# Antibody Fv design against a DUF982 domain-containing protein

The target is a DUF982 domain-containing protein from the Rhizobium/Agrobacterium group.

Target sequence: MKNVICFPAHRQRIEIKRCAGNLDRLNGEAASRYWREEMRLLAARLSAIGMCEAEVSKQALLFTGAVMEEMQRAYAERAITAE

Starting Fv, numbered sequentially along each chain: VH: QVQLTESGPGLVAPSQSLSITCTVSGFSLTEYTVHWVRQPPGKGLEWLVVISKSGKTAYNSALKSRLSISKDNSKSQVFLKMNSLQTDDTAMYYCARFSDDYYWGQGTTLTVSS VL: DIELTQSPATLSVTPGDSVSLSCRASQSIDDFLHWYQQKSHESPRLLIKYALVPESGIPSRFSGSGSGTDFTLSINSVETEDFGMYFCQQSRSFRYTFGGGTKLEIK

Predicted structure:
């Protein structure tokens, strides 16, 4: 169980894919700004339900990894196929 | 449990061809991309080739003329072939899945020697 | 191809020391940098993925930092089981490349 928020697995995947799709359409500073805001909002939501700072940081890091993995998978499929 | 297992000839003479089989379990080759990576004794890792879930392939450019990769989805097997073997092709050969957690096979040693 | 340069080639330390290993990319790879540990006669073991994210089951003394072209793996208070080879790997391109490695050995 990798998620302290008790979301159904389907909803967690929806959020990962949404963030990955948004980042894929952004470049440079715009992508960085988008991601900082998303992480600020995630941290606020987790804090609001009583999660301590250390656990909020851990959950943000795990979510970041999941989004990066989704972006990597989508990129690899396009790049190999285009060759 | 996800598992990848390499099997190959162990020892091969120079100028001959190599065939190594990667047998996978716990996942479908129609859903995941598989890579081959080798490691010469005492040296670093060298990426060789990828085959995508749809069967598209890409090769290390320095080795492209000597490599081919294919798979049989129904047998859960990926096949690596290398022609014109030289002694510097001596290495441990791994197949791996680098998606949804990383899995490496145990590797199979190839020694190219007369 | 994207070249990864690791330094130092060898680190000789006493258990309990804290160390940092460097990996530099020939061009920006954003955060698509991964760290592996490899002990003799074993397959590589993933430690840190996407520059910062520890793999499940990895001791907390391992941490990653950096982005773009400069990356660091830190080991806080090295333990005897930590000695071995450490490699970085990039996945910014589907044509993966690996660093030449850093050997962590007992002093």
């Amino acid at each position: 169980m990798k998620n302290v928020i008790c979301f159904p697995a389907h909803r967690q995947r929806i959020e990962i894919k949404r963030c990955a799709g948004n980042l894929d359409r952004l470049n440079g500073e715009a992508a960085s700004r988008y991601w900082r805001e998303e992480m600020r909002l995630l941290a606020a939501r987790l804090s609001a339900i009583g999660m301590c700072e250390a656990e909020v940081s851990k959950q943000a890091l795990l979510f970041t990894g999941a989004v990066m993995e989704e972006m990597q998978r989508a990129y690899a499929e396009r790049a190999i196929t285009a060759e | 449990q996800v598992q990848l297992t390499e099997s190959g000839p162990g020892l091969v003479a120079p100028s001959q061809s190599l065939s190594i089989t990667c047998t996978v379990s716990g996942f479908s080759l129609t859903e995941y991309t598989v890579h081959w990576v080798r490691q010469p004794p005492g040296k670093g890792l060298e990426w060789l080739v990828v085959i995508s879930k749809s069967g598209k392939t890409a090769y290390n450019s320095a080795l492209k003329s000597r490599l081919s990769i294919s798979k049989d989805n129904s047998k859960s097997q990926v096949f690596l072939k290398m022609n014109s073997l030289q002694t510097d092709d001596t290495a441990m050969y791994y197949c791996a899945r680098f998606s949804d957690d990383y899995y490496w096979g145990q590797g199979t040693t190839l020694t190219v020697s007369s | 191809d994207i070249e990864l340069t690791q330094s130092p080639a060898t680190l000789s330390v006493t258990p309990g020391d804290s160390v940092s290993l460097s990996c530099r990319a020939s061009q920006s790879i954003d955060d698509f940098l991964h760290w592996y540990q490899q002990k003799s006669h074993e397959s590589p073991r993933l430690l840190i993925k996407y520059a910062l994210v520890p793999e499940s089951g990895i001791p907390s003394r391992f941490s990653g930092s950096g982005s773009g072209t400069d990356f660091t793996l830190s080991i806080n208070s090295v333990e005897t089981e930590d000695f071995g080879m450490y490699f970085c790997q990039q996945s910014r391109s589907f044509r993966y490349t690996f660093g030449g490695g850093t050997k962590l050995e007992i002093k």

All structures and outcomes here are computed, and none has been confirmed by experiment.

## Light CDR2 and its surroundings

The first step changes Y to W at light position 50 and V to Y at light position 53. Y50 rests against target M68 and E69, and V53 against target L61 and G65. The result is a large predicted loss, and the starting design remains the running best. The variant cannot be placed on the target with confidence. Two larger rings may be more than this stretch of helix can accommodate.

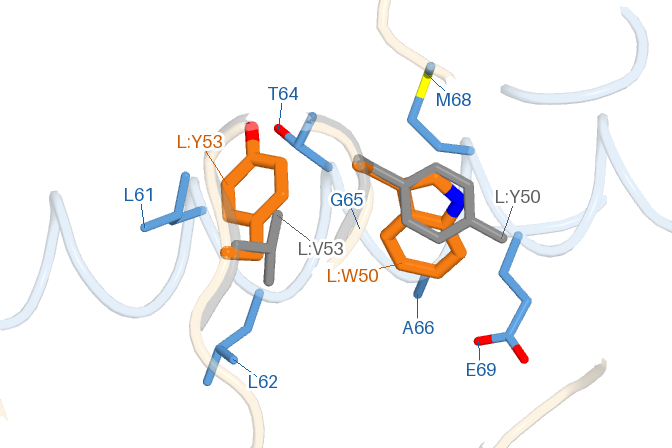
Light Y50W and V53Y, laid onto the earlier pose near target L61, G65, M68 and E69, with old side chains gray, new ones orange and target residues blue. The close-ups each come from a single predicted structure, whose polar contacts are dashed; the discussion ignores those that don't recur across predictions.

Next comes K to A at light position 49, a framework residue with no consistent target contact. The change is expected to reduce affinity and is dropped. Alanine makes no steady contact either, so the contacts do not explain the loss.

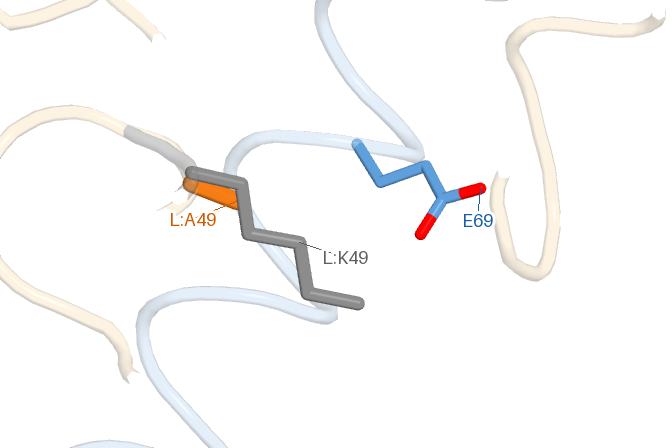
Light K49A, shown with target E69.

Step three pairs S to K at heavy position 54 with V to I at light position 53. S54 has no lasting contact, while V53 meets target L61 and G65. The variant scores level with the running best and is not kept. K54 only grazes target E77, and I53 holds L61 but leaves G65, so neither seems to add useful surface.

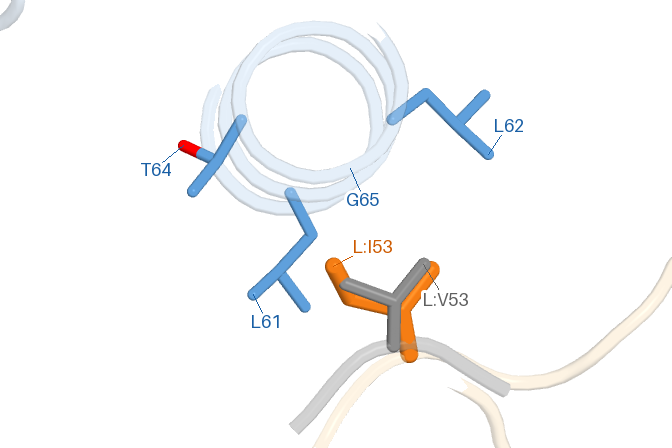
Light V53I beside target L61 and G65.

## Heavy CDR3 and the middle of the helix

Step four changes S to F at heavy position 99 and D to L at light position 31. S99 only brushes target E69 and R73, and D31 lies against target M68. The pair is predicted to boost binding, and both changes enter the running best. F99 lies across target Q72, R73 and A76, while L31 keeps the M68 contact. The ring plausibly fills a gap, and leucine is a more natural neighbor for methionine than a carboxylate is, though their contributions cannot be separated.

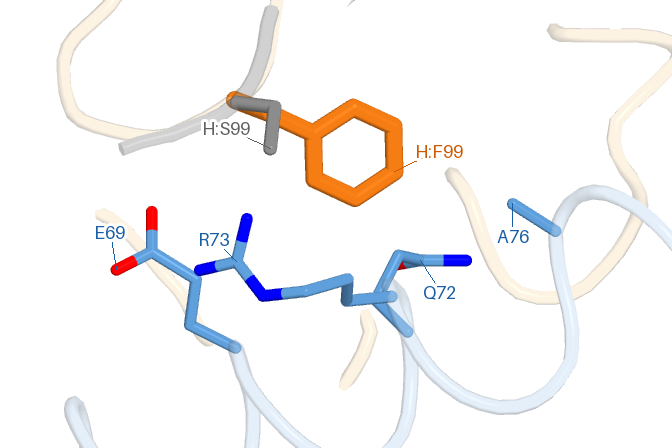
Heavy S99F among target E69, Q72, R73 and A76.

The following step combines F to S at heavy position 99 with Y to L at light position 50. F99 covers target Q72, R73 and A76, and Y50 covers target G65, M68 and E69. This variant scores far below the running best and is discarded. S99 retains only R73, L50 loses M68, and light S91 gives up a hydrogen bond to Q72. Removing both rings probably strips too much packing for a new salt bridge between light K49 and E69 to offset.

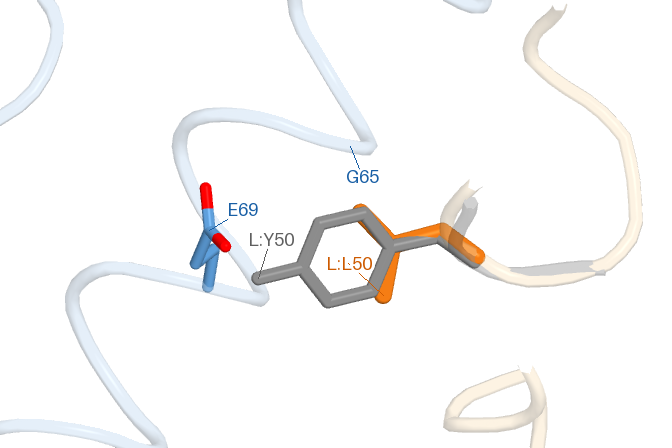
Light Y50L near target G65 and E69, with the old binder laid onto the new pose.

Step six makes K to D at light position 49 and Y to N at light position 50. K49 now sits near the like charge of target K2, and Y50 contacts target G65, M68 and E69. The changes are expected to reduce affinity sharply, and neither is retained. No reliable binding arrangement emerges. Aspartate might complement K2, but it could also repel nearby E69, and asparagine offers little of tyrosine's broad surface.

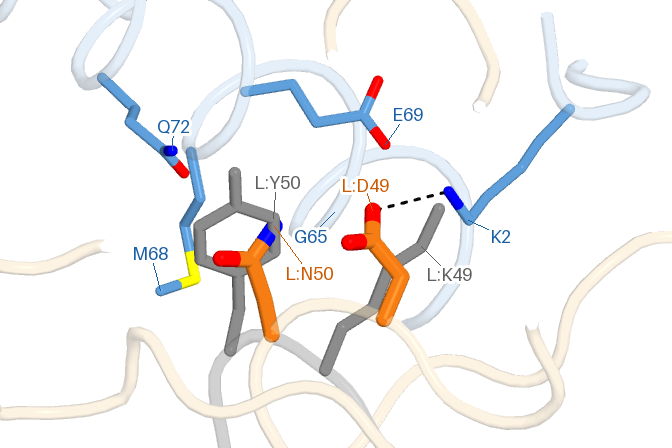
Light Y50N and K49D with target K2, G65, M68, E69 and Q72.

## The outer turns of the helix and their neighbors

Step seven changes F to Y at light position 32 and F to W at light position 94. F32 touches target M68, M71 and Q72, and F94 touches target Y75, A76, A79 and I80. A predicted loss follows, leaving the running best unchanged. Y32 no longer reaches M71, and W94 gains a hydrogen bond to the A76 backbone but loses Y75. Heavy F99 also slips off A76. These largely nonpolar patches may suit plain phenyl rings better than larger rings bearing polar groups.

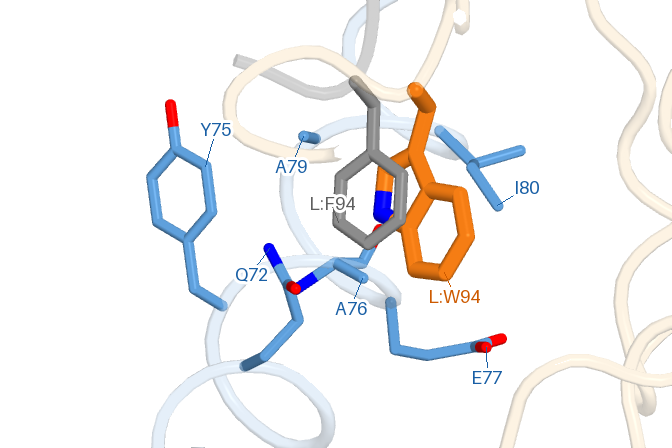
Light F94W beside target Y75, A76, A79 and I80.

In step eight, the changes are K to W at light position 49, close to target K2, and F to R at light position 94, which spans target Y75, A76, A79 and I80. The pair is predicted to diminish binding and is set aside. W49 leans against K2, but R94 keeps only I80, and heavy S52 loses its own contact with I80. A flexible, charged chain is probably a poor substitute for a ring on this hydrophobic surface.

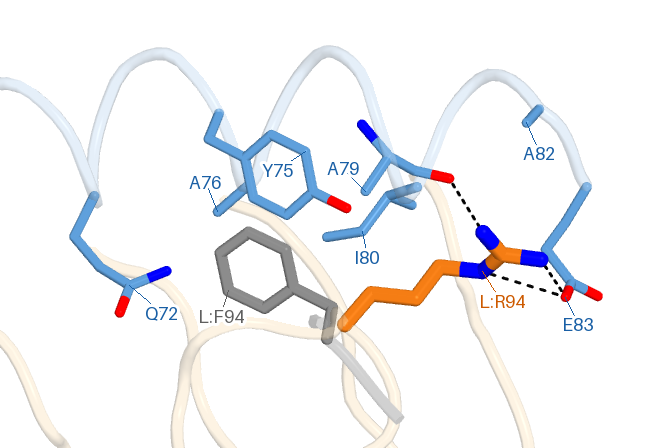
Light F94R with target Y75, A76, A79, I80 and E83.

Step nine brings A to L at heavy position 58 and E to D at light position 55. A58 scarcely reaches target E83, while E55 forms a salt bridge with target K2. The variant scores above the running best, so both changes are carried forward. L58 settles against E83, and the shorter D55 has no stable target contact. Added packing at the target's terminus may be responsible, although neither change is tested alone. The K2 salt bridge appears dispensable here.

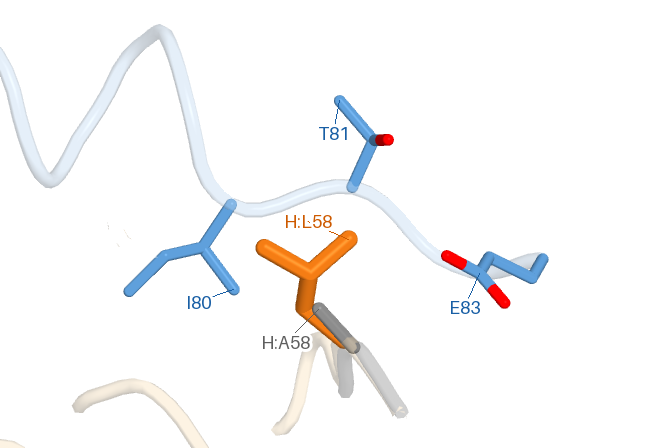
Heavy A58L near target I80, T81 and E83.

## The heavy loops along the helix

Step ten is a single change, F to W at heavy position 99, where the ring contacts target Q72, R73 and A76. Predicted affinity is essentially unchanged, and phenylalanine stays. W99 keeps R73 and A76 while trading Q72 for E69. The site seems to accept either aromatic without rewarding extra size.

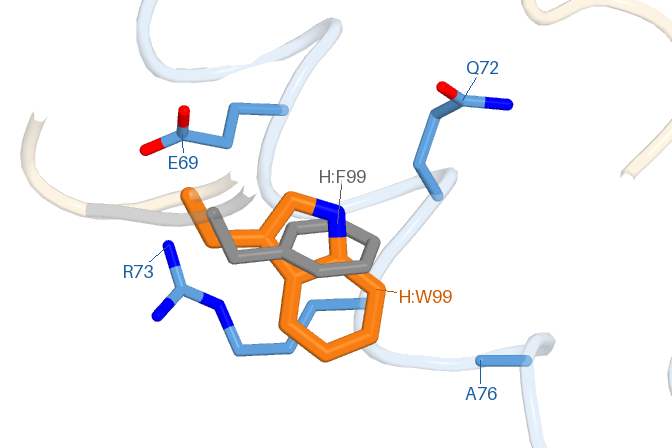
Heavy F99W against target E69, Q72, R73 and A76.

Then comes T to Y at heavy position 33, where threonine makes only glancing contact with target I80. This change is expected to enhance affinity and joins the running best. Y33 lies against target A76 and I80 and forms a hydrogen bond with target E77. Tyrosine likely fits because its ring covers nonpolar surface while its hydroxyl reaches the adjacent acid. Contacts shift elsewhere too: light F32 gains target M71 and Y75, while heavy V50 releases I80 and heavy K53 releases E77.

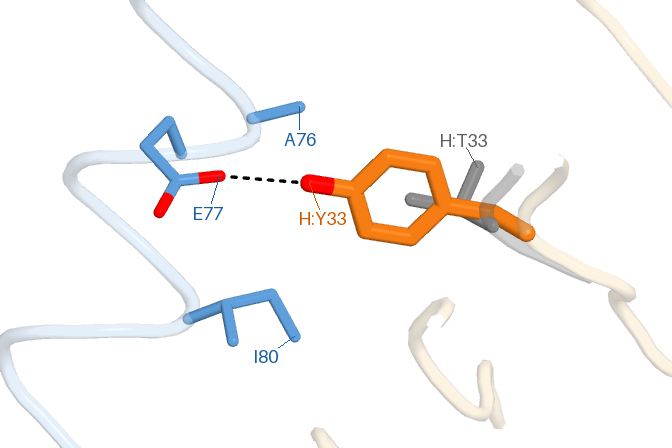
Heavy T33Y with target A76, E77 and I80.

Step twelve changes D to K at heavy position 100 and Y to F at light position 50. D100 forms a salt bridge with target R73 and a backbone hydrogen bond to target E69, despite sharing its charge. Y50 contacts target G65, M68 and E69. The outcome is a predicted loss, and neither change survives. K100 pairs with E69 but forfeits both earlier bonds, F50 shifts from G65 toward Q72, and heavy F99 loses Q72 and A76. Reversing the charge may simply move the repulsion to R73, though the missing hydroxyl could also matter.

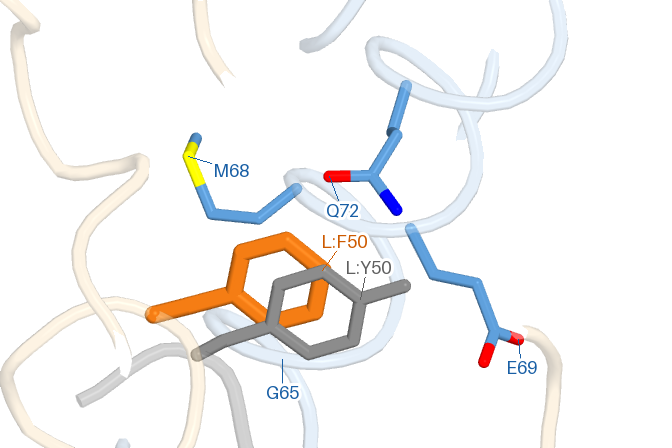
Light Y50F beside target G65, M68, E69 and Q72.

Step thirteen tries T to A at heavy position 57 with D to S at heavy position 100. T57 skims target I80 and E83, and D100 engages target E69 and R73. The variant scores about the same as the running best, which stays in place. A57 remains marginal, while S100 keeps the backbone bond and adds hydrogen bonds to E69 and R73. A small neutral polar group apparently balances the lost salt bridge by relieving the repulsion.

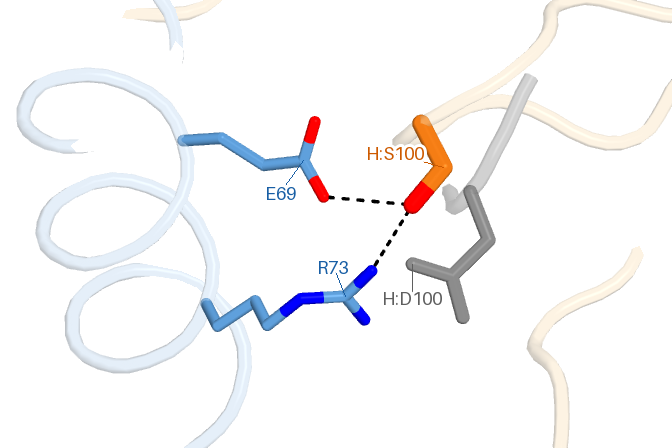
Heavy D100S with target E69 and R73.

## Light CDR2 and CDR3 across the interface

Step fourteen changes V to W at light position 53 and R to N at light position 95. V53 touches target L61, and R95 forms a salt bridge with target E83. Together they are predicted to diminish binding, and both are dropped. W53 spreads over target L61, T64, G65 and M68 and hydrogen bonds to the L61 backbone, but N95 loses hold of the target. Light F32, Y50 and L52 also shed contacts. The broken salt bridge or displaced neighbors may outweigh tryptophan's added surface.

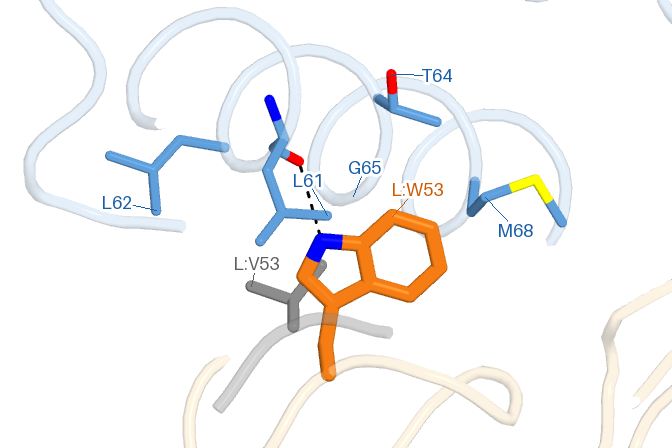
Light V53W along target L61, T64, G65 and M68.

Step fifteen combines F to Y at heavy position 98 with Y to D at light position 96. F98 is just within reach of target Q72, and Y96 hydrogen bonds to it. The variant scores below the running best and is not adopted. Neither new residue keeps a steady target contact, and light F32 loses target M71 and Y75. Aspartate is probably too short to reach Q72, and may loosen the surrounding packing.

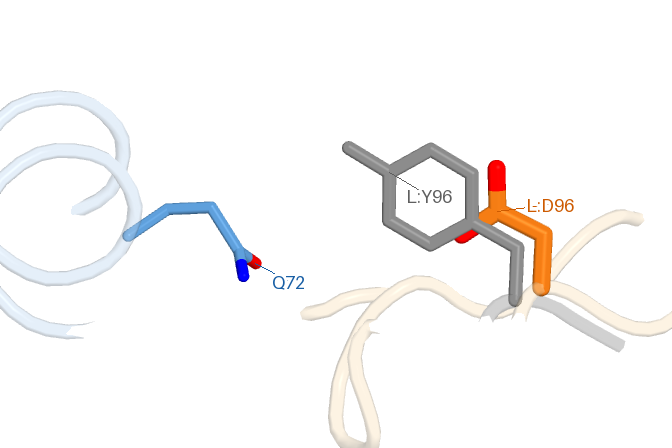
Light Y96D near target Q72.

## What the target wants from a binder

The overall best design comes from step eleven and scores far above the start, with a confidently predicted interface. It carries heavy T33Y, A58L and S99F, and light D31L and E55D.

Its sequence: VH: QVQLTESGPGLVAPSQSLSITCTVSGFSLTEYYVHWVRQPPGKGLEWLVVISKSGKTLYNSALKSRLSISKDNSKSQVFLKMNSLQTDDTAMYYCARFFDDYYWGQGTTLTVSS VL: DIELTQSPATLSVTPGDSVSLSCRASQSIDLFLHWYQQKSHESPRLLIKYALVPDSGIPSRFSGSGSGTDFTLSINSVETEDFGMYFCQQSRSFRYTFGGGTKLEIK

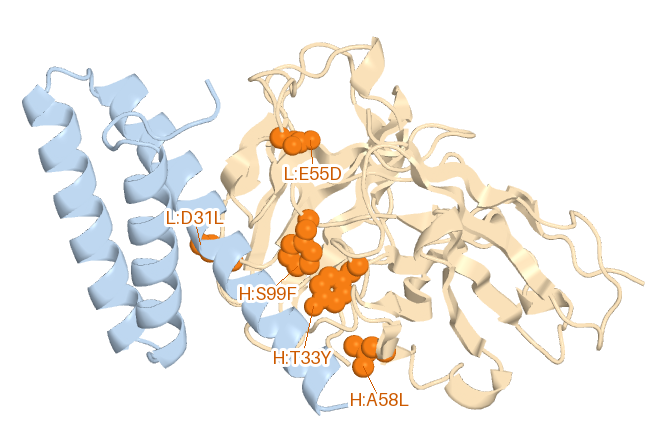
The whole final complex, with the target pale blue, the binder pale orange and side chains that differ from the start as orange spheres.

The predictions favor aromatic coverage of the target helix running from L61 to I80. Tyrosine at heavy 33, matching target A76, E77 and I80, is the only gain traced to a single change. Heavy 99 suits F or W over target R73 and A76. The preferred design also keeps light Y50 over target G65, M68 and E69, light F32 by target M71 and Y75, and light F94 by target A79 and I80. Leucines at light 31 and heavy 58 meet target M68 and E83, though each arrived with another change.

Among polar contacts, the predictions favor light S91 and Y96 bonding to target Q72, light R95 pairing with target E83, and D or S at heavy 100 beside target E69 and R73.

They disfavor variants that replace light Y50, put a large aromatic at light 53, or introduce a charge at light 94 or 96 or a lysine at heavy 100, although all these warnings come from paired changes. Light K49 is also worth keeping, since replacing it with alanine alone brings a predicted loss that its contacts do not explain.